# Nanobody substitutions against TfoX N-terminal domain-containing protein

Target, TfoX N-terminal domain-containing protein: MRDIMKYYSDDEMKHLRTTFEETVLHWPQVSTKMMFGCPCYQVNGRLFAFLVTNGLVITQLDKADREALSNQHQTTFFQAGKKIVRGWVRLSTNNKKDLDRLMPYVRKGYESALRKE

Starting nanobody, numbered sequentially along the chain: QVQLVESGGGLVQAGGSLTLSCVASGRTLSDFQMGWFRQAPGKEREFVAAISRSGGSTNYADSVKGRFTISRDDAKNTVYLQMNSLKPEETAVYYCAADEADLPVFDEEYVDYWGQGTQVTVSS

Backbone model:
């Protein structure tokens, strides 16, 4: 059983995934692939975001942007068991309107990942 | 407190095959997602392959799909990388990597333990 499918259900997320991808896949040098059942988004091979059921994780925000995001939206750090990944900010979203409000931060994560080249 | 030791590297002609092994000690391999990375001279370390804790899910870099196979044998506390149809550009130091969390991705920045690496050289 691959990681017990505890992070992502395509049946629940397909409409949001489609909307998300219509924006991010047009950004220069972006690619996507499934890793352990989650759609992952990379620029030049560096991860900047991935989708989970009813959520979005942004992985490349600096501390200031993570703090700005948490002031405007409810955020958590991504957690698996006892491991907390403090660079990975999880945001709940289950509709297009909420997703669109988060896209500026996805863009910031993308730009941060692109600069590390 | 985990040590990872790679073996099986060496010199091989283009088109040939090698099997890399990574033996874990200190803790059982069943606690970990496992992966392989490689670093060619003058290049950044790059992802090669990953396998979930259960062994039920694998992921590969596009450049190696169909030619490389990652597997695990938890009874022997060992993860393997079977490399077939090797190309000169795959000359690199190959590193075993372990991540003890059930993360949905295998990301170099969050690897918990690294091996020392084993050299693979593919001659023309």
């Amino acid at each position: 059983m691959r990681d017990i499918m505890k992070y992502y259900s395509d049946d629940e997320m397909k409409h949001l995934r489609t909307t998300f991808e219509e924006t991010v896949l047009h950004w220069p040098q972006v690619s996507t692939k499934m890793m352990f059942g989650c759609p992952c988004y990379q620029v030049n091979g560096r991860l900047f975001a991935f989708l989970v059921t009813n959520g979005l994780v942004i992985t490349q925000l600096d501390k200031a942007d993570r703090e700005a995001l948490s002031n405007q939206h409810q955020t958590t750090f991504f957690q698996a068991g006892k491991k907390i990944v403090r660079g990975w900010v999880r945001l709940s979203t289950n509709n297009k309107k909420d997703l669109d409000r988060l896209m500026p931060y996805v863009r910031k994560g993308y730009e941060s990942a692109l600069r590390k080249e | 407190q985990v040590q990872l030791v790679e073996s099986g590297g060496g010199l091989v002609q283009a088109g040939g095959s090698l099997t890399l092994s990574c033996v874990a000690s200190g803790r059982t391999l069943s606690d970990f997602q496992m992966g392989w990375f490689r670093q060619a001279p003058g290049k950044e370390r790059e992802f090669v392959a990953a396998i979930s804790r259960s062994g039920g899910s694998t992921n590969y870099a596009d450049s190696v799909k169909g030619r490389f196979t990652i597997s695990r044998d938890d009874a022997k506390n060992t993860v393997y990388l079977q490399m077939n149809s090797l190309k000169p550009e795959e000359t690199a130091v190959y590193y075993c990597a372990a991540d003890e969390a059930d993360l949905p991705v295998f990301d170099e920045e969050y690897v918990d333990y690294w091996g020392q690496g084993t050299q693979v050289t593919v001659s023309s």

Every structure and outcome below was computed rather than measured.

## Trial 1: S57A/A101K

With S57A/A101K, predicted affinity fell relative to the starting design, the first incumbent. In CDR2, S57 had rested on target F36, while A101 in CDR3 lay against target K83. The variant had no reliable pose and was dropped. A lysine beside K83 might have caused repulsion, but neither substitution was tested alone.

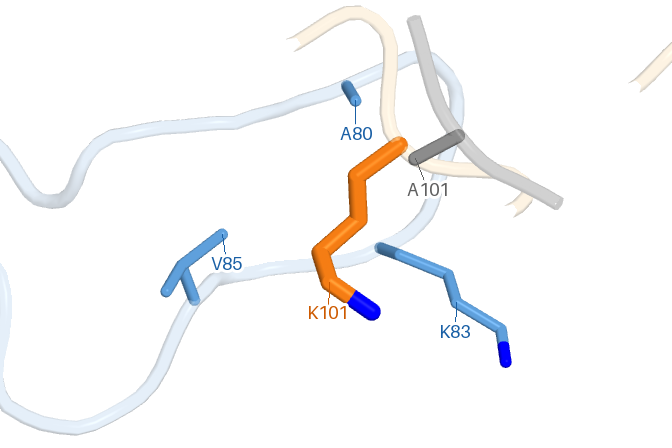
A101K near target A80, K83 and V85, with the old side chain gray, the new one orange and target residues blue. Only one of the repeated predictions is pictured each time, with dashes for its possible hydrogen bonds; only those that persist from model to model count as bonds in the text.

## Trial 2: L103I

For L103I, modelled binding got worse. L103 in CDR3 had nestled against target F78, V85 and W88, and the variant could not be placed with confidence. Isoleucine is similarly hydrophobic but branches nearer the backbone, suggesting that shape mattered here. Leucine stayed.

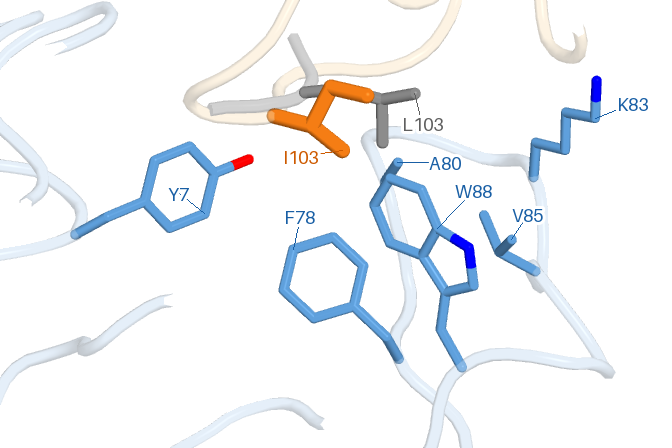
L103I with target Y7, F78, A80, K83, V85 and W88.

## Trial 3: R53L

R53L gave a predicted affinity gain and became the incumbent. Both arginine and leucine at this CDR2 position only grazed target D3, so the contacts did not explain the improvement.

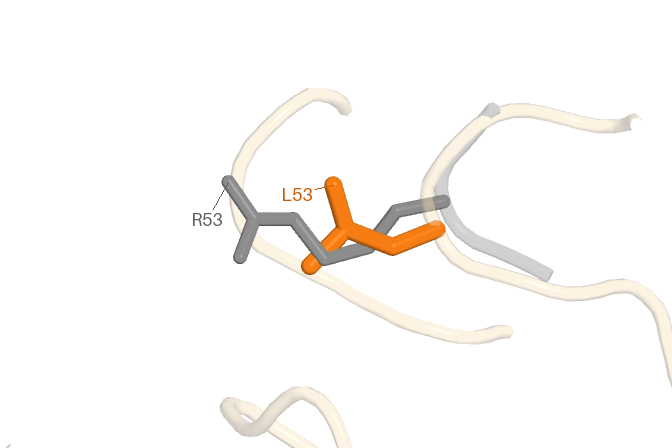
R53L, with no target residue close enough to be drawn.

## Trial 4: D112N

The computed effect of D112N on binding was strongly detrimental. D112 in CDR3 had formed a salt bridge with target K83, and no dependable pose emerged for the variant. Asparagine keeps roughly the same shape without the charge, so the charge was probably important. Aspartate was retained.

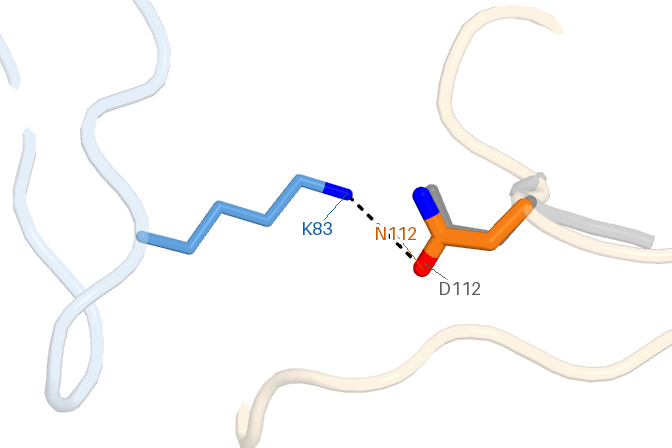
D112N beside target K83.

## Trial 5: S54T/D99F

Judged against the incumbent, S54T/D99F diminished predicted binding. S54 in CDR2 had hydrogen-bonded to target D3, and D99 in CDR3 had made another salt bridge to target K83. Either the added methyl or the bulky ring may have fitted poorly, but the uncertain pose left this unresolved. Neither was kept.

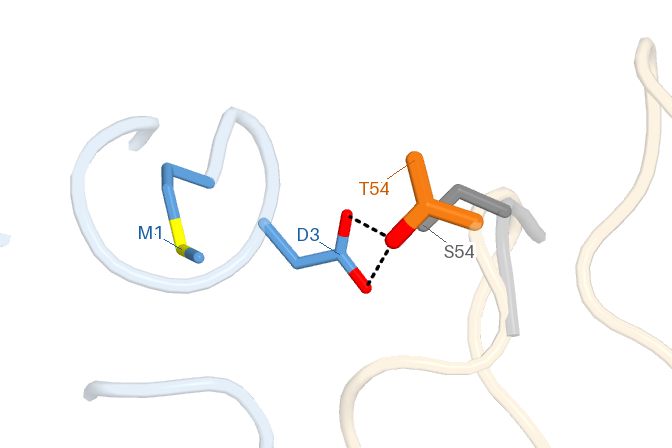
S54T near target M1 and D3.

## Trial 6: G56V/Y110V

G56V/Y110V was expected to improve binding and became the incumbent. Position 56 in CDR2 stayed peripheral, brushing target I4 instead of D3. In CDR3, V110 preserved the tyrosine's packing on target V85 and W88, suggesting that a small hydrophobe sufficed, and made a backbone hydrogen bond to K83.

Binder L103 traded target V85 and W88 for A80. Backbone hydrogen bonds appeared from binder Y60 and P104 to target K33 and F36, respectively, while binder E109 lost its salt bridge to target K116. The gain could not be assigned to either substitution.

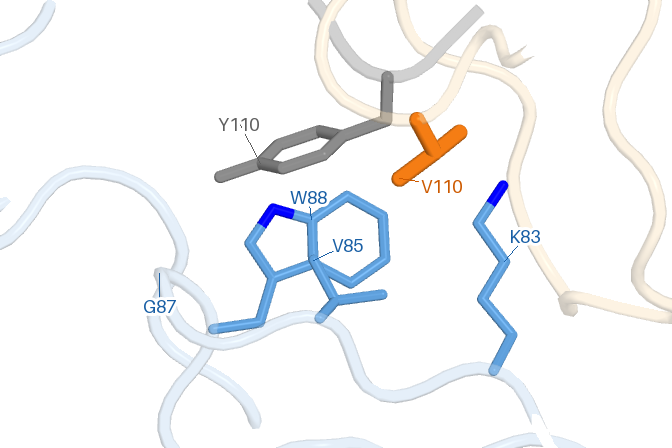
Y110V with target K83, V85, G87 and W88.

## Trial 7: D102L/L103K

With D102L/L103K in CDR3, predicted affinity dropped. D102 had formed a salt bridge with target K6, despite sitting near the like-charged D3. Leucine kept the backbone hydrogen bond to target Y7 and touched M5, but could not pair with K6. K103 retained target A80 and lost F78.

Binder S57 and N59 also lost their contacts with target F36 and K33, respectively. New contacts from binder E109 and V111 apparently did not compensate, and the pair was discarded.

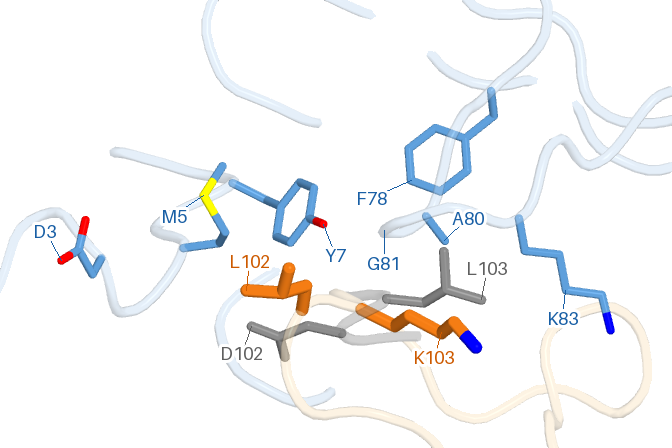
D102L/L103K with target D3, M5, Y7, F78, A80, G81 and K83.

## Trial 8: I51L/S52N

For I51L/S52N in CDR2, modelled binding got better, and both were carried forward. Position 51 still only skimmed target F36, and N52 lay against that ring as serine had. These unchanged contacts offered no clear explanation.

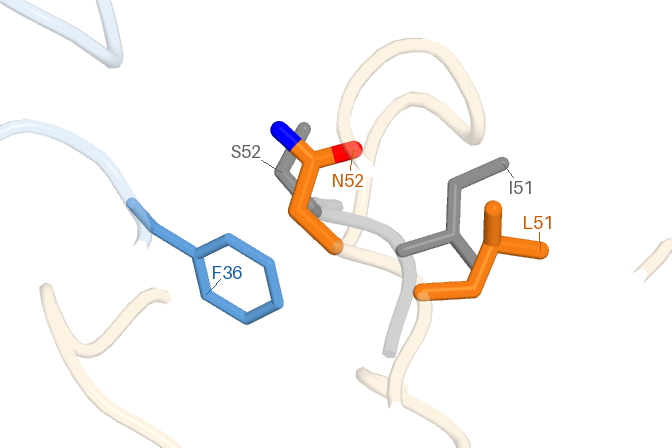
I51L/S52N beside target F36.

## Trial 9: D99I

D99I produced a predicted affinity gain and joined the incumbent. It replaced a salt bridge to target K83 with packing on the same residue, plausibly along the lysine's hydrocarbon stem. Binder L103 gained target K83 and W88, and binder N59 gained F36, although contacts from binder Q33, E44 and N59 were lost elsewhere.

Position 99 therefore did not need a charge. The setback in trial 5 may have reflected phenylalanine's bulk or the accompanying S54T.

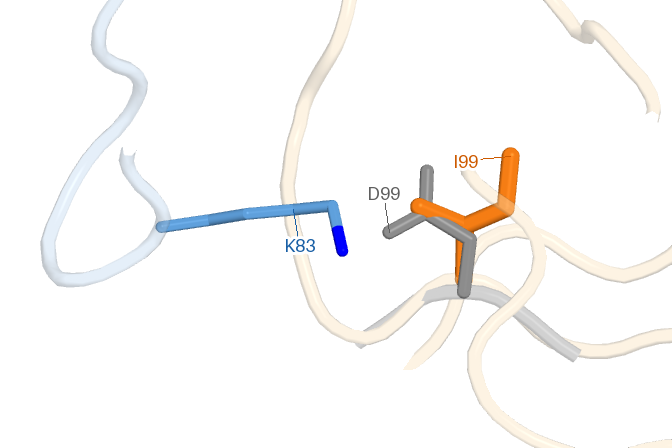
D99I beside target K83.

## Trial 10: V105W/D112Q

The effect of V105W/D112Q on computed binding was severely detrimental, and both were rejected. V105 in CDR3 had fitted among target C40, L47, F50 and W88, where tryptophan may have been too large. However, glutamine also removed the charge that paired with target K83, which could have sufficed given trial 4. No trustworthy pose was obtained.

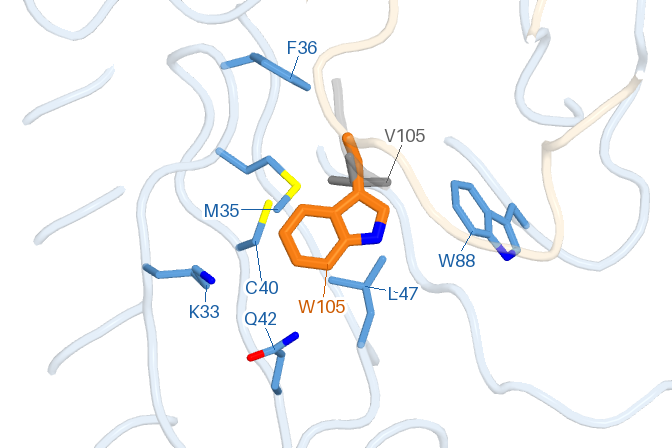
V105W with target K33, M35, F36, C40, Q42, L47 and W88.

## Trial 11: T28S/Q33E/S57M

Compared with the incumbent, T28S/Q33E/S57M conferred better predicted binding, and all three were adopted. In CDR1, position 28 made no consistent contact before or after, while E33 packed on target F36, which glutamine had only grazed. In CDR2, the long, flexible M57 kept serine's contact with F36 and also reached target D3 and I4.

Binder F106 gained contact with target F36 as binder A50 and N59 lost it. Better coverage of this aromatic patch may have helped, though no substitution was isolated.

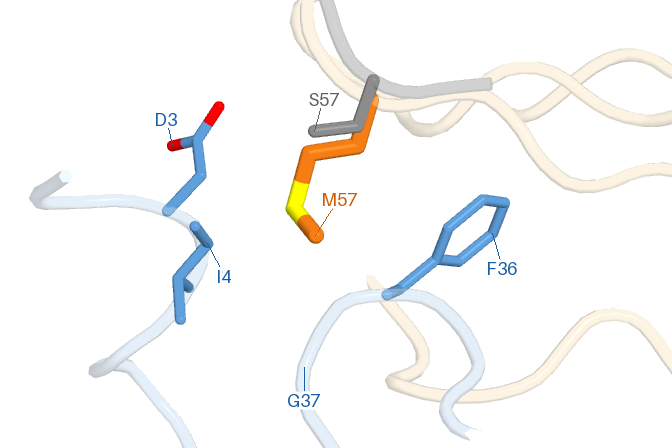
S57M with target D3, I4, F36 and G37.

## Trial 12: E33V/S54Y

E33V/S54Y was expected to compromise binding and was set aside. V33 still lay against target F36, but Y54 exchanged serine's hydrogen bond to target D3 for packing on I4. Binder L103 lost target W88, and binder F106 lost F36. As in trial 5, a small hydroxyl-bearing residue may have suited position 54 better, but both tests included a second substitution.

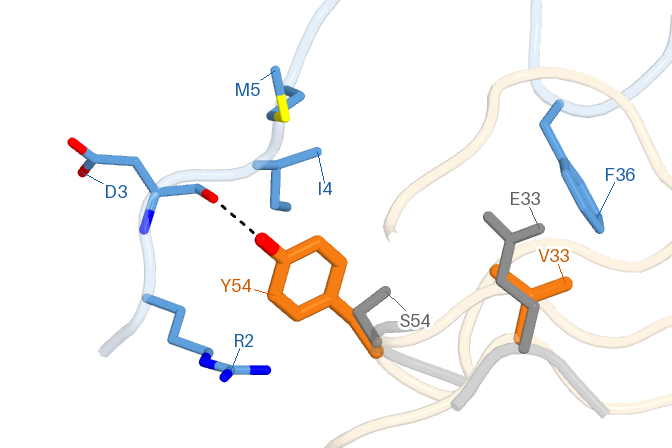
E33V/S54Y with target R2, D3, I4, M5 and F36.

## Trial 13: V56I

With V56I, predicted affinity held about steady, and the incumbent stayed. Valine had lightly touched target M1 and D3, and isoleucine brushed only D3. The extra carbon apparently had little to engage at this edge of the interface.

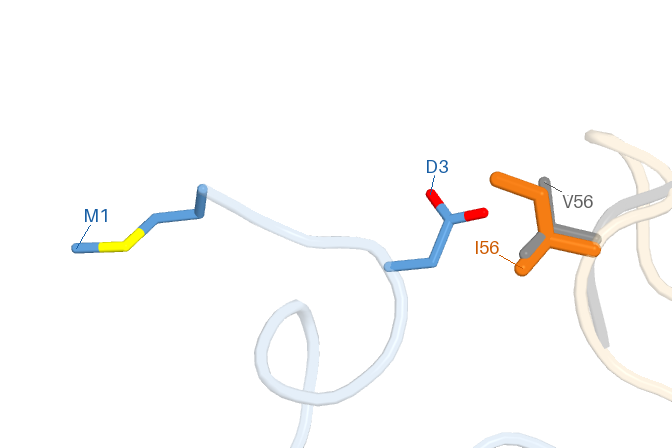
V56I near target M1 and D3.

## Trial 14: D102E/L103D

For D102E/L103D, modelled binding got much worse, with no reliable pose, and neither was kept. Glutamate preserved the charge that had paired with target K6 but lengthened the side chain. Aspartate put a charge where leucine had packed against target F78, K83 and W88. That seemed the likelier problem, although the two were not separated.

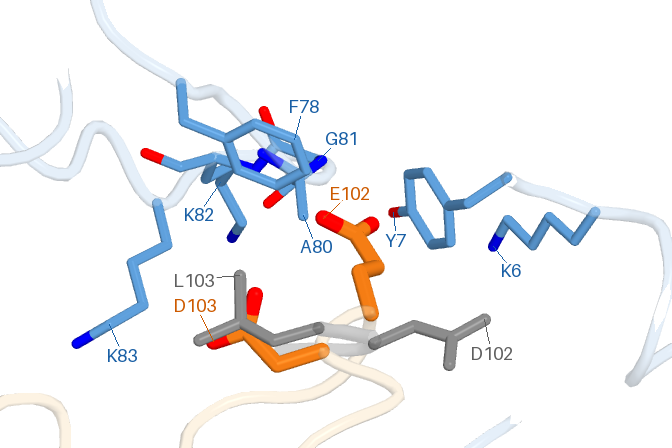
D102E/L103D laid onto the earlier design's pose, with target K6, Y7, F78, A80, G81, K82 and K83.

## Trial 15: P104N

P104N brought a large predicted affinity loss and was rejected. P104 in CDR3 had sat in a largely aromatic pocket of target Y7, C38, F50 and F78. The variant's placement was uncertain, but a polar amide probably suited that pocket poorly and gave up proline's restraint on the loop.

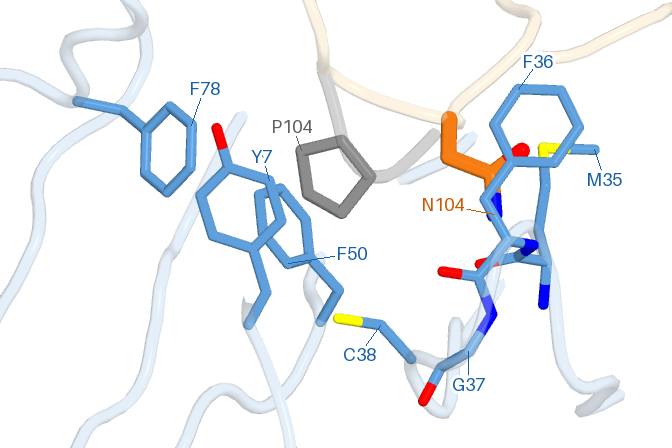
P104N laid onto the earlier design's pose, with target Y7, M35, F36, G37, C38, F50 and F78.

## Trial 16: L103Q

The predicted effect of L103Q was strongly unfavorable, so leucine remained. The pose shifted, and glutamine touched target A80 instead of F78, K83 and W88. Binder I99 and A101 lost target K83, and binder D102 lost its salt bridge to K6. Leucine's nonpolar fit thus appeared to support neighboring contacts too.

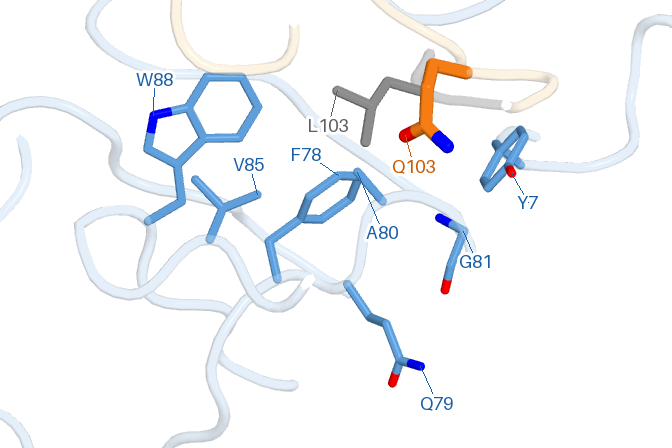
L103Q with target Y7, F78, Q79, A80, G81, V85 and W88.

## Trial 17: L51F/L103G/D112P

Against the incumbent, L51F/L103G/D112P sharply diminished computed binding and was discarded. Position 51, which had only skimmed target F36, grew bulkier. Glycine removed the side chain that packed on target F78, K83 and W88, and proline removed the acid paired with K83. Without a dependable pose the contributions were unclear, though single substitutions had already shown positions 103 and 112 to be sensitive.

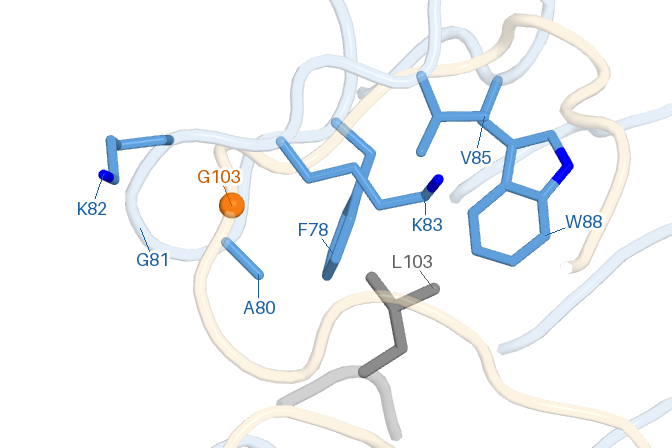
L103G laid onto the earlier design's pose, with target F78, A80, G81, K82, K83, V85 and W88.

## Final design

The best design came from trial 11 and carried T28S/Q33E/I51L/S52N/R53L/G56V/S57M/D99I/Y110V. Its interface was confidently modelled, and its predicted binding was far better than that of the start.

Final sequence: QVQLVESGGGLVQAGGSLTLSCVASGRSLSDFEMGWFRQAPGKEREFVAALNLSGVMTNYADSVKGRFTISRDDAKNTVYLQMNSLKPEETAVYYCAAIEADLPVFDEEVVDYWGQGTQVTVSS

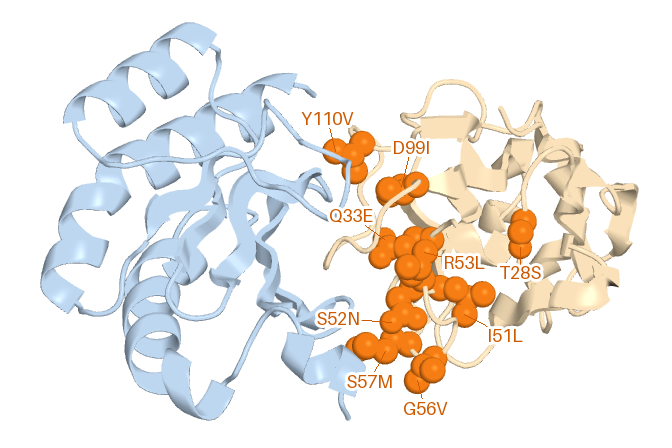
The final complex, with the target pale blue, the binder pale orange and side chains that differ from the start as orange spheres.

## What the target wants from a binder

The predictions favored a nonpolar CDR3 core against the target's Y7, F50, F78 and W88. This meant leucine at binder position 103, proline at 104 and, less certainly, a compact valine at 105. Valine sufficed at 110, against target V85 and W88.

Around that core, the models favored an acid at binder position 112 for target K83, with isoleucine at 99 packing on the same lysine. Binder D102 paired with target K6, though it was never changed alone. Binder E44 and E109 made untested salt bridges to target R46 and K116.

Target F36 was covered by binder E33, N52, M57 and F106. Small polar side chains at binder 52 and 54 hydrogen-bonded to target D3, while binder F47 and N59 engaged the target strand from K33 to M35.

The predictions argued most clearly against neutralizing binder D112, putting polar residues at 103 or 104, or even changing the branching of L103. Lysine at 101, larger residues at 54 and tryptophan at 105 were also suspect, but only on evidence from combined substitutions.